Designing an antibody Fv against an HMA domain-containing protein

The target is an HMA domain-containing protein from Bacteroidota: MKRAKLLIVFLLVTIAFSSNAQSKKLVKESFKVWGKCDMCQERIEDFSYEIEGVKFCRWNISTKIFNVKYDPKKTSTEKIQKAIASIGHDTELYSAKEEDYNNLHFCCKYERKK

The starting Fv, with VH and VL each numbered sequentially: VH: EVQLLESGGDLIQPGGSLRLSCAASGVTRGLRSMSWVRQAPGKGLEWVSIIFASGSTYYADSVKGRFTISRDNSKNTLYLQMHSLRAEDTAVYYCARLESLDYRFVWGKGTTVTVSS VL: DIVMTQSPSFLSASVGDRVTITCRASQGVVINLAWYQQKPGKAPKLLIQAASTLASGVPSRFSGSGSGTEFTLTISSLQPEDFATYYCQQDYDLPFTFGQGTKVEIK

This is the structural model for those sequences.
Amino acid sequence: MKRAKLLIVFLLVTIAFSSNAQSKKLVKESFKVWGKCDMCQERIEDFSYEIEGVKFCRWNISTKIFNVKYDPKKTSTEKIQKAIASIGHDTELYSAKEEDYNNLHFCCKYERKK
Amino acid sequence: EVQLLESGGDLIQPGGSLRLSCAASGVTRGLRSMSWVRQAPGKGLEWVSIIFASGSTYYADSVKGRFTISRDNSKNTLYLQMHSLRAEDTAVYYCARLESLDYRFVWGKGTTVTVSS
Amino acid sequence: DIVMTQSPSFLSASVGDRVTITCRASQGVVINLAWYQQKPGKAPKLLIQAASTLASGVPSRFSGSGSGTEFTLTISSLQPEDFATYYCQQDYDLPFTFGQGTKVEIK
């Protein structure tokens, strides 16, 4: 009786401790990404999901705010913003190259970052 | 690999209604942006409609008010509901999926709609 | 709507010929211009996107050039499998309109 109760309590503690030790912690970040239309939303989101470590993202067409959750062991806000700029969309930290901006669809031709 | 298969094309009388379907396979994040393009016998390609990933829809003037584009993401299926059909709507109808990174469309095989009395 | 006009509408050529097809837009489309090949009974096949970028698996004898309102598709040495109808499409602004087509036939 007493030994079995102690074993159950000890096992539950070790399981809980092990589970906590294996928990992932994701970083939530928000930053402006320049864009204009539904095609921009699809581009920015679909491309961002291909970035290693990005677990969730959403770009709001009206506010231009990009919300992202990512694994900080695999990527960073700087890497994410640089990657998004590489497909023609200005971000807070990086401006897209003129060539990449010029290759955007007309509805994606946003007013560039100043 | 994305593959698209249209169905529901038929012979129908003027004024009739018909619904086309486009089943998608090989999609990982759903249908996203999808379009219909048609081609009348012996004629060129004519863009018909698009539905964006956001749900926003656009139509060619020739079909506005008569056709409705929609999708069911749980079935990975695109629809074109057609009403008040006319002889000039006779065509092969293709569905196409927009690959938004490079603005490239992947095309289905087409389904034939014939509107005649 | 942006009107796309192809020239010529019809072209007769021999295997080995250099073929040039022109597409004009009624207003500037920057480089948002695609070229398609279509054979009878088949869906269109993408050849060129963004005016000059060759699609995957397309032979290098195909090339595209131009910007703004004037675009060209070139086939450097026509092959038997290239006899088809060719369409340009602007993907600059909705509706994404097509040219009327250029039919390339054996001479």

Nothing here comes from a measurement; every structure and every effect on binding is a computed prediction.

Is VH R29S tolerated without loss of affinity? No, predicted affinity falls. The swap replaces a long, positive side chain in CDR-H1 with a short, neutral one. Neither the starting design nor the mutant can be placed reliably on the target, so contacts offer no explanation. The start remains the incumbent, the best design so far.

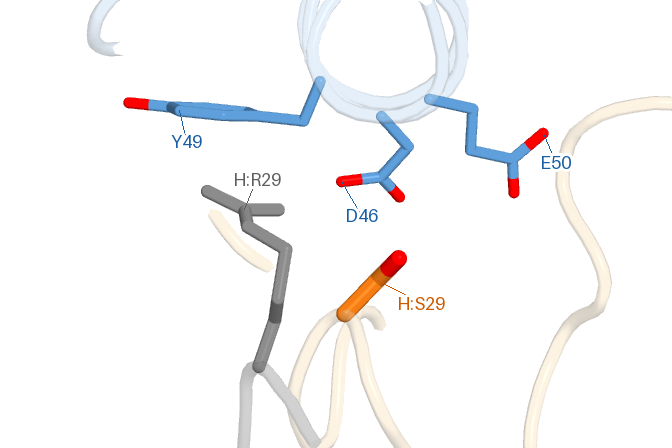
VH R29S beside target Asp46, Tyr49 and Glu50, with the old side chain gray, the new one orange and target residues blue. These views use one predicted model apiece and draw its polar contacts as dashes; the text counts only contacts that most of the models share.

Does VL Y92T compromise binding relative to the incumbent? Yes, modelled binding suffers. CDR-L3 gives up a broad aromatic ring for a small, branched side chain, but without a trustworthy pose there is no telling what that ring touches.

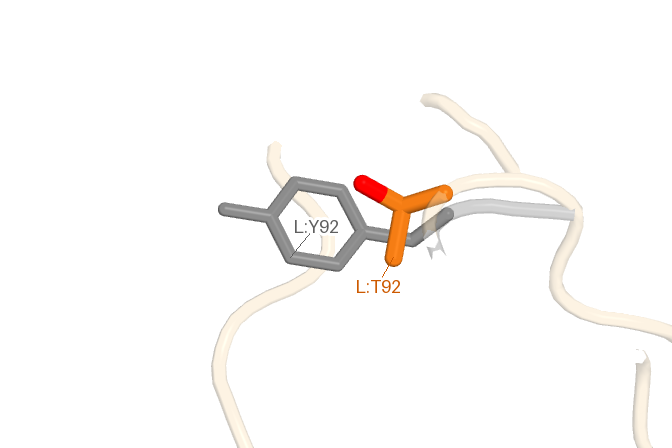
VL Y92T, with the old binder laid onto the new pose and no target residue near enough to draw.

Does the mutant with VH S33K and S54N weaken or strengthen association with the target? It is predicted to weaken it. Serines in CDR-H1 and CDR-H2 become a charged lysine and a polar asparagine. The binding mode is still uncertain, and neither swap can be blamed alone.

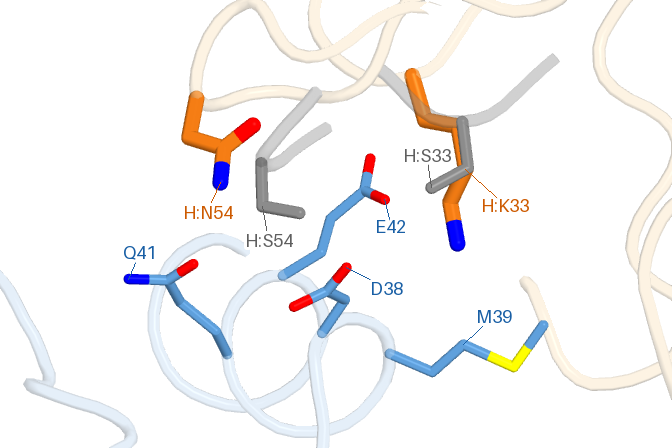
VH S33K and S54N with target Asp38, Met39, Gln41 and Glu42.

Are VH S100A and L101V tolerated without loss of affinity? Yes, and predicted affinity even improves, making this mutant the incumbent. A credible pose now emerges. In CDR-H3, Ala100 rests against target Glu42 and Arg43, Val101 meets target Arg43, Asp46 and Phe47, and both hydrogen-bond to Arg43 through their backbones. Compact, nonpolar side chains may let the loop settle against this helix, though the credit belongs to the pair.

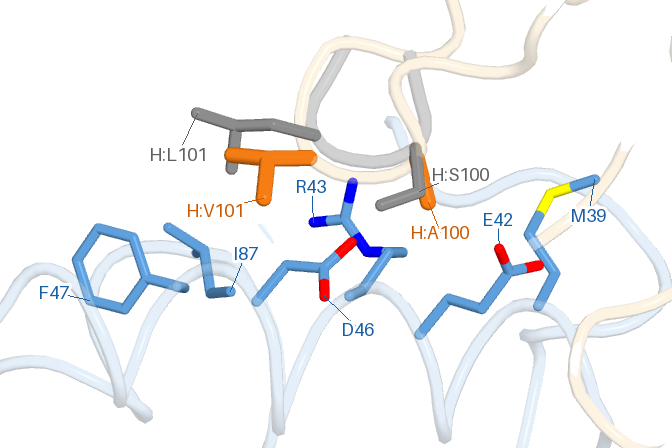
VH S100A and L101V with target Met39, Glu42, Arg43, Asp46, Phe47 and Ile87.

Do VH R29I and VL Y92F compromise binding? Yes, predicted binding deteriorates sharply. In the incumbent, VH Arg29 forms salt bridges with target Asp46 and Glu50 and leans on Tyr49, while VL Tyr92 lies against target Phe106. The mutant has no dependable pose. Since phenylalanine keeps the ring and isoleucine cannot pair with acids, the lost charge is the likelier cause, although the swaps are not separated.

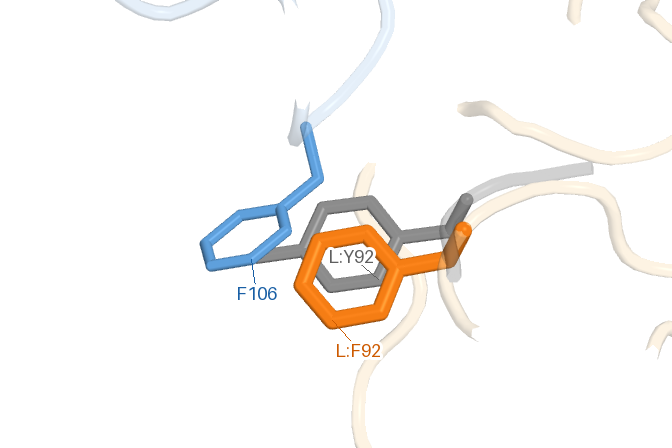
VL Y92F near target Phe106, with the mutant laid onto the earlier design's pose.

Does combining VH Y103L with VL Y92M weaken or strengthen the association? It weakens the modelled association. VH Tyr103 in CDR-H3 nestles among target Met39, Arg43, Leu104, His105 and Cys108, hydrogen-bonding to Arg43 and the His105 backbone. Leucine cannot make those side-chain bonds, and VL Met92 offers no ring to target Phe106. Either loss could matter, as the mutant's placement is uncertain.

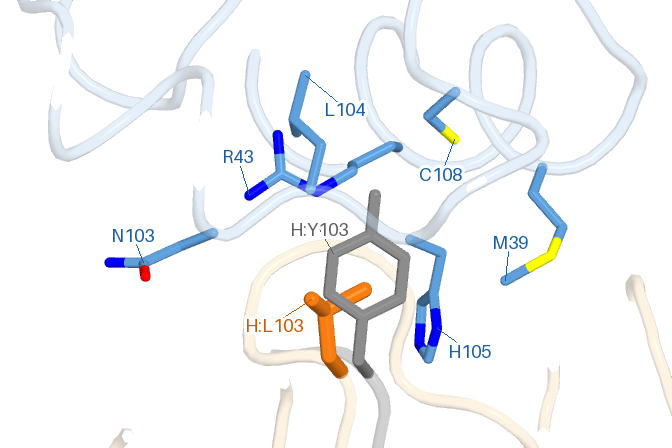
VH Y103L with target Met39, Arg43, Leu104, His105 and Cys108.

Can the Fv take VH S33A and VL D93S without losing affinity? Yes, and predicted affinity rises greatly, so both are kept. VH Ala33 trades the serine's side-chain hydrogen bond to target Glu42 for packing, while retaining its backbone bond. VH Phe52 now touches Glu42 too, and the VH Ala53 backbone bonds to it. VL Ser93 contacts target Phe106 as the aspartate did. A closer fit around Glu42 may explain the gain, but shedding a negative charge could also contribute.

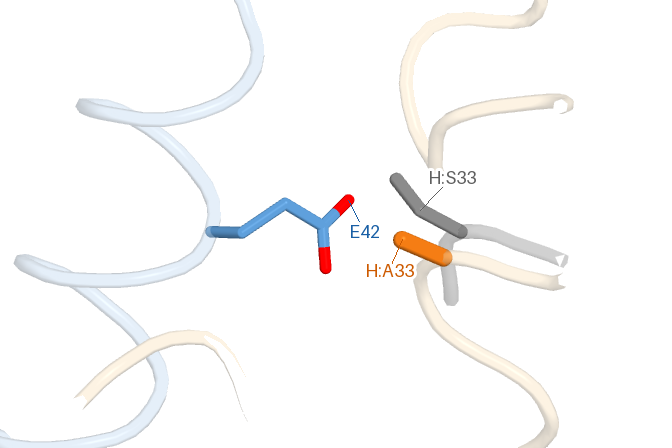
VH S33A beside target Glu42.

Does VL S93G compromise binding relative to the new incumbent? No, the two are predicted to bind about equally. Glycine gives up the serine's contact with target Phe106, which suggests that this contact contributes little. The incumbent keeps VL Ser93.

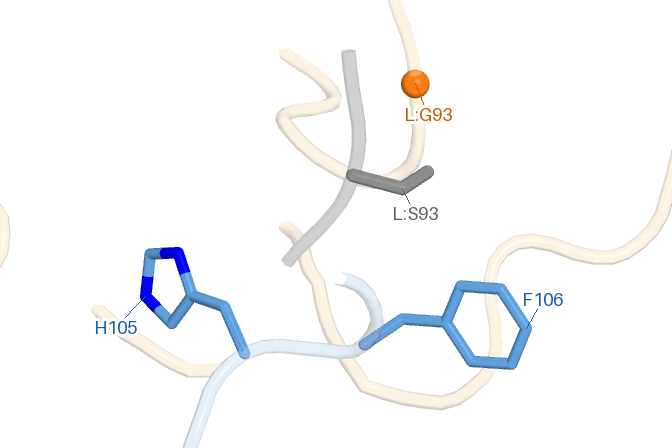
VL S93G with target His105 and Phe106.

Does VH S56Y weaken or strengthen the association? It weakens it in the prediction. Ser56 in CDR-H2 hydrogen-bonds to target Asp38, whereas tyrosine merely rests against it. A ring appears to be a poor substitute for a well-placed hydroxyl beside this carboxylate.

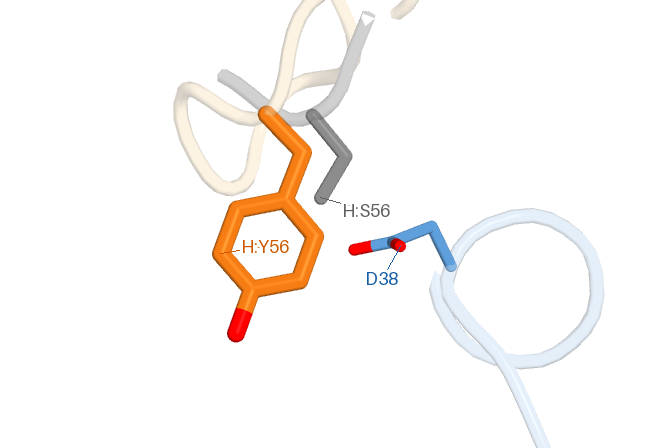
VH S56Y beside target Asp38.

Are VH F52I and S54Y tolerated? No, there is a large loss of predicted affinity. In CDR-H2, Phe52 spreads across target Asp38, Met39 and Glu42, and Ser54 hydrogen-bonds to Asp38. The mutant cannot be positioned with confidence. Removing a flat packing surface while enlarging a small polar neighbour plausibly spoils the loop's fit.

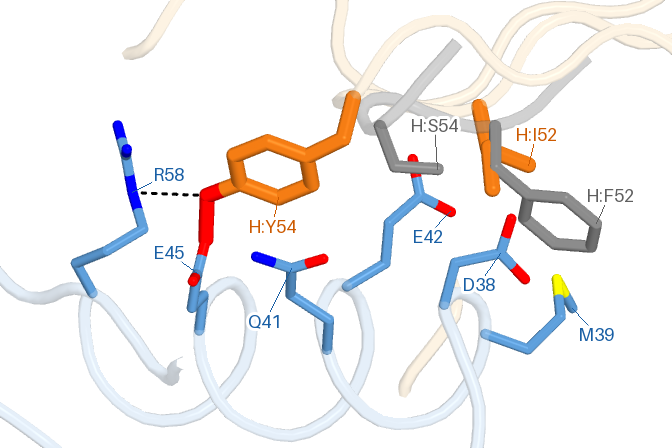
VH F52I and S54Y with target Asp38, Met39, Gln41, Glu42, Glu45 and Arg58.

Do VH S54P and VL L94I compromise binding? Yes, computed binding is poorer. VH Pro54 touches target Gln41 instead of bonding to Asp38, and VL position 94 has no lasting target contact in either form. Elsewhere, VL Ile31 leaves target Asn103, and target Phe106 loses its backbone bond with VL Tyr92 and its contact with VL Ser93. The cost may therefore be spread across both chains.

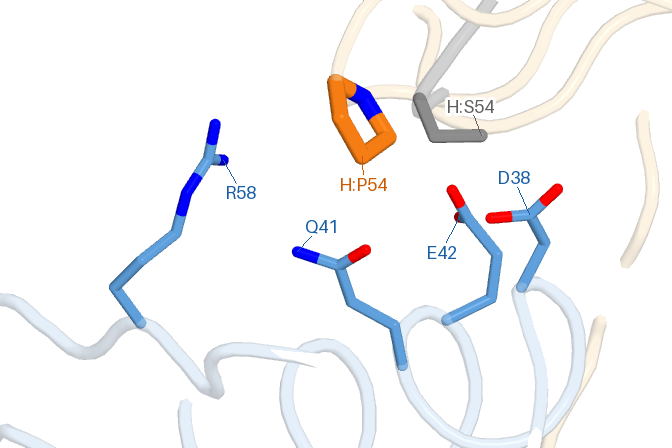
VH S54P with target Asp38, Gln41, Glu42 and Arg58.

Does the VH A33S and A100S mutant weaken or strengthen the association? It is predicted to weaken it greatly. Both restored serines hydrogen-bond to target Glu42, yet VH position 33 loses its backbone bond and packing there. VH Phe52 also leaves Glu42, though VH Ala53 gains contact, and VL Ser93 leaves target Phe106. Hydroxyls must shed water to enter an interface, and here their bonds may not repay that cost and the altered fit.

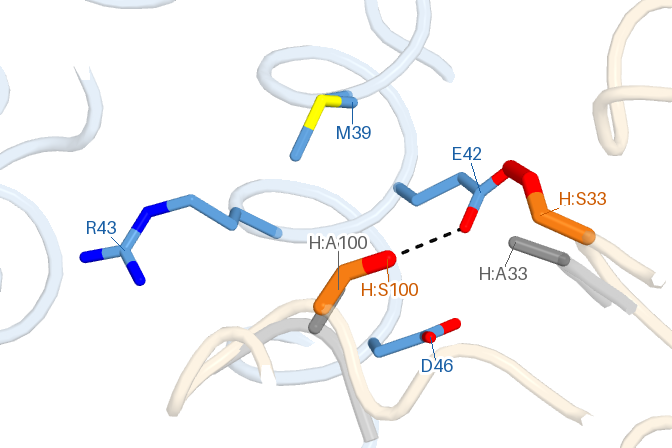
VH A33S and A100S with target Met39, Glu42, Arg43 and Asp46.

Are VH Y103F and VL L94V tolerated without loss of affinity? No, affinity is expected to drop. VH Phe103 still meets target Met39 and His105, but loses the hydrogen bonds to Arg43 and the His105 backbone, along with packing against Arg43 and Cys108. VL Val94, like the leucine, makes no stable contact, so the missing hydroxyl is the more visible suspect, though an indirect VL effect remains possible.

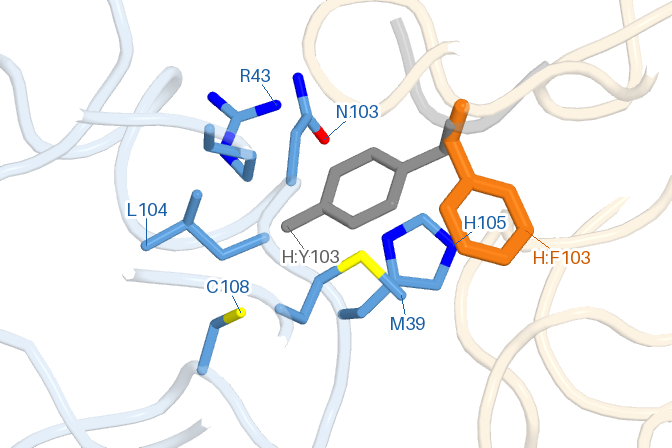
VH Y103F with target Met39, Arg43, Leu104, His105 and Cys108.

Do VH Y103R and VL N32Y compromise binding? Yes, the prediction is for weaker binding. VH Arg103 hydrogen-bonds to target His105 but brings its positive charge close to target Arg43, which loses its bonds to the VH Ala100 and Val101 backbones. Repulsion is a reasonable inference. In CDR-L1, the tyrosine also shifts a hydrogen bond from the target's Leu104 backbone to that of Asn103, with unknown effect.

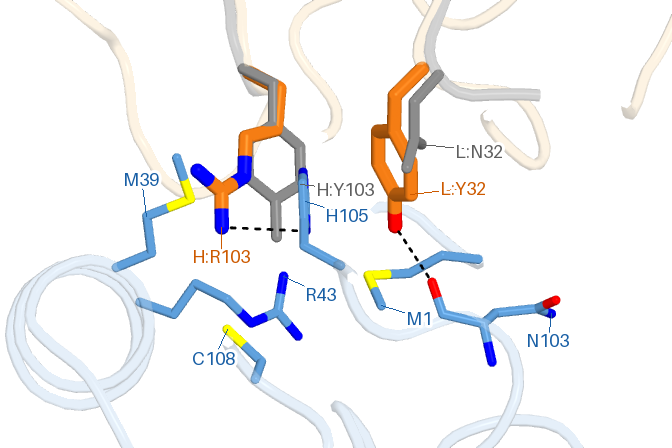
VH Y103R and VL N32Y near target Met39, Arg43, Asn103 and His105, with the old binder laid onto the new pose.

Does VH A53T weaken or strengthen the association? It greatly strengthens the modelled association, and the mutant becomes the incumbent. Thr53 in CDR-H2 keeps the backbone bond to target Glu42 and adds another through its hydroxyl. This seems to outweigh several apparent costs: VH Ala33 loses its backbone bond to Glu42, VH Arg32 nears the similarly charged target Arg58, and VL Ile31 and Ser93 part from target Asn103 and Phe106, respectively.

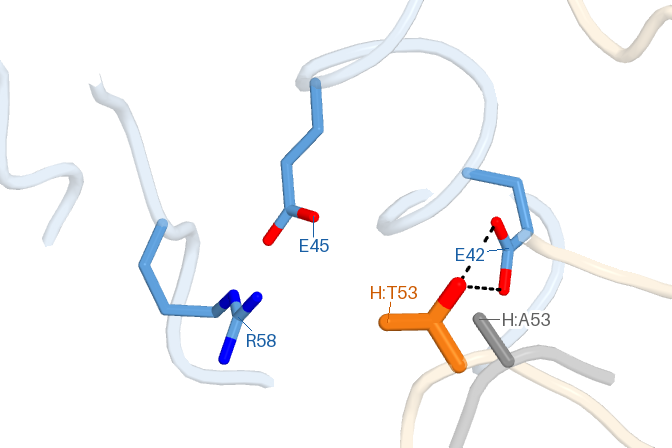
VH A53T with target Glu42, Glu45 and Arg58.

Are VH Y103M and VL D91G tolerated? Yes, and computed affinity improves, so both are carried forward. VH Met103 fits against target Met39, Arg43 and His105 without the tyrosine's hydrogen bonds. In CDR-L3, Gly91 only grazes target His105, to which the aspartate was bonded. VL Asn32 and Phe96 lose packing against target His105 and Met39, but VL Val30, Ile31 and Asn32 now engage target Asn103. The pair may let CDR-L1 settle more favorably, since the local contacts alone do not explain the gain.

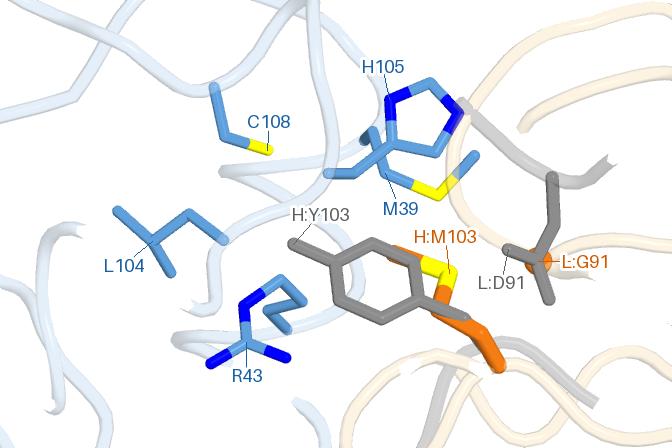
VH Y103M and VL D91G with target Met39, Arg43, Leu104, His105 and Cys108.

Do VH S54V and VL L94V compromise binding relative to this incumbent? Yes, predicted binding declines. VH Val54 exchanges the hydrogen bond to target Asp38 for contact with Ile61, and VL Val94 loses the leucine's faint touch on target His105. New bonds from VH Tyr58 to Asp38 and from the VH Ala33 backbone to target Glu42 apparently do not compensate.

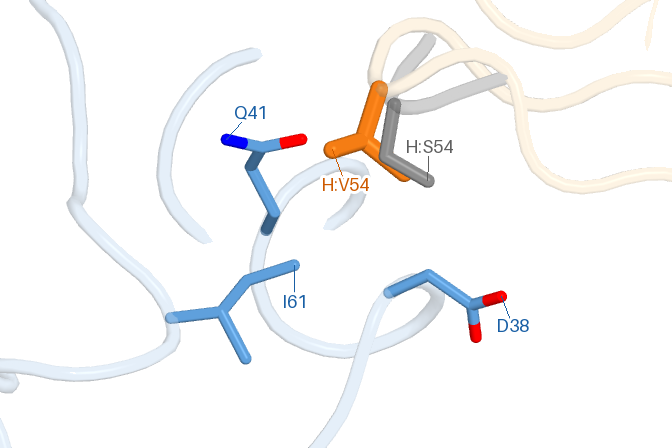
VH S54V with target Asp38, Gln41 and Ile61.

Does VH V101L weaken or strengthen the association? It is predicted to do neither appreciably, and valine stays. Leucine preserves the backbone bond to target Arg43 and reaches Ile87 in place of Phe47, while the VL Gly91 backbone gains a bond to target His105. One hydrophobic contact seems about as useful as the other.

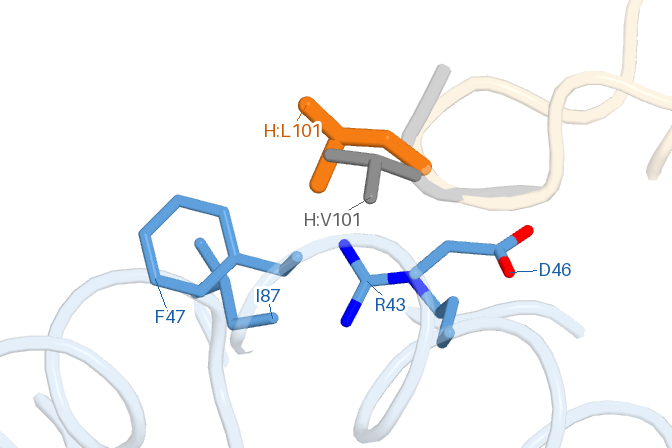
VH V101L with target Arg43, Asp46, Phe47 and Ile87.

The best design overall carries VH S33A, A53T, S100A, L101V and Y103M with VL D91G and D93S. It has a confidently modelled interface and is predicted to bind far better than the start.

Its sequence is: VH: EVQLLESGGDLIQPGGSLRLSCAASGVTRGLRAMSWVRQAPGKGLEWVSIIFTSGSTYYADSVKGRFTISRDNSKNTLYLQMHSLRAEDTAVYYCARLEAVDMRFVWGKGTTVTVSS VL: DIVMTQSPSFLSASVGDRVTITCRASQGVVINLAWYQQKPGKAPKLLIQAASTLASGVPSRFSGSGSGTEFTLTISSLQPEDFATYYCQQGYSLPFTFGQGTKVEIK

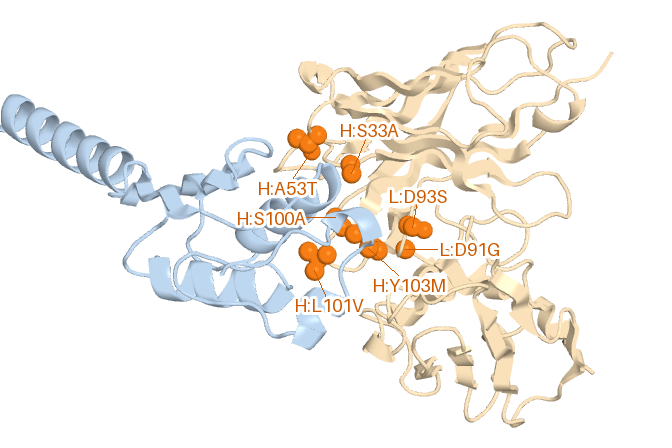
The whole final complex, with the target pale blue, the binder pale orange and side chains that differ from the start as orange spheres.

The predictions favor a binder that fits closely along the target's acidic helical stretch from Asp38 to Glu50. Positive side chains suit CDR-H1, where VH Arg29 pairs with target Glu50 and VH Arg32 with Glu42, Glu45 and Asp46. Small hydroxyl side chains suit CDR-H2, with Thr53 bonding to target Glu42 and Ser54 and Ser56 to Asp38, beside the ring of VH Phe52. Alanine is favored at VH 33 and 100, on the evidence of paired swaps, and either valine or leucine serves at VH 101, whose backbone holds target Arg43.

Around target Asn103 to Phe106, the favored arrangement combines VH Met103 with VL Gly91, brings CDR-L1 onto Asn103 and keeps VL Tyr92 against His105 and Phe106. The predictions argue against a positive charge at VH 103 beside target Arg43, replacing the serines that face Asp38, restoring serine at both VH 33 and 100, or giving up VH Arg29 or VL Tyr92. Polar groups seem to help only where they suit the surrounding fit, so an added hydrogen bond does not by itself promise better predicted binding.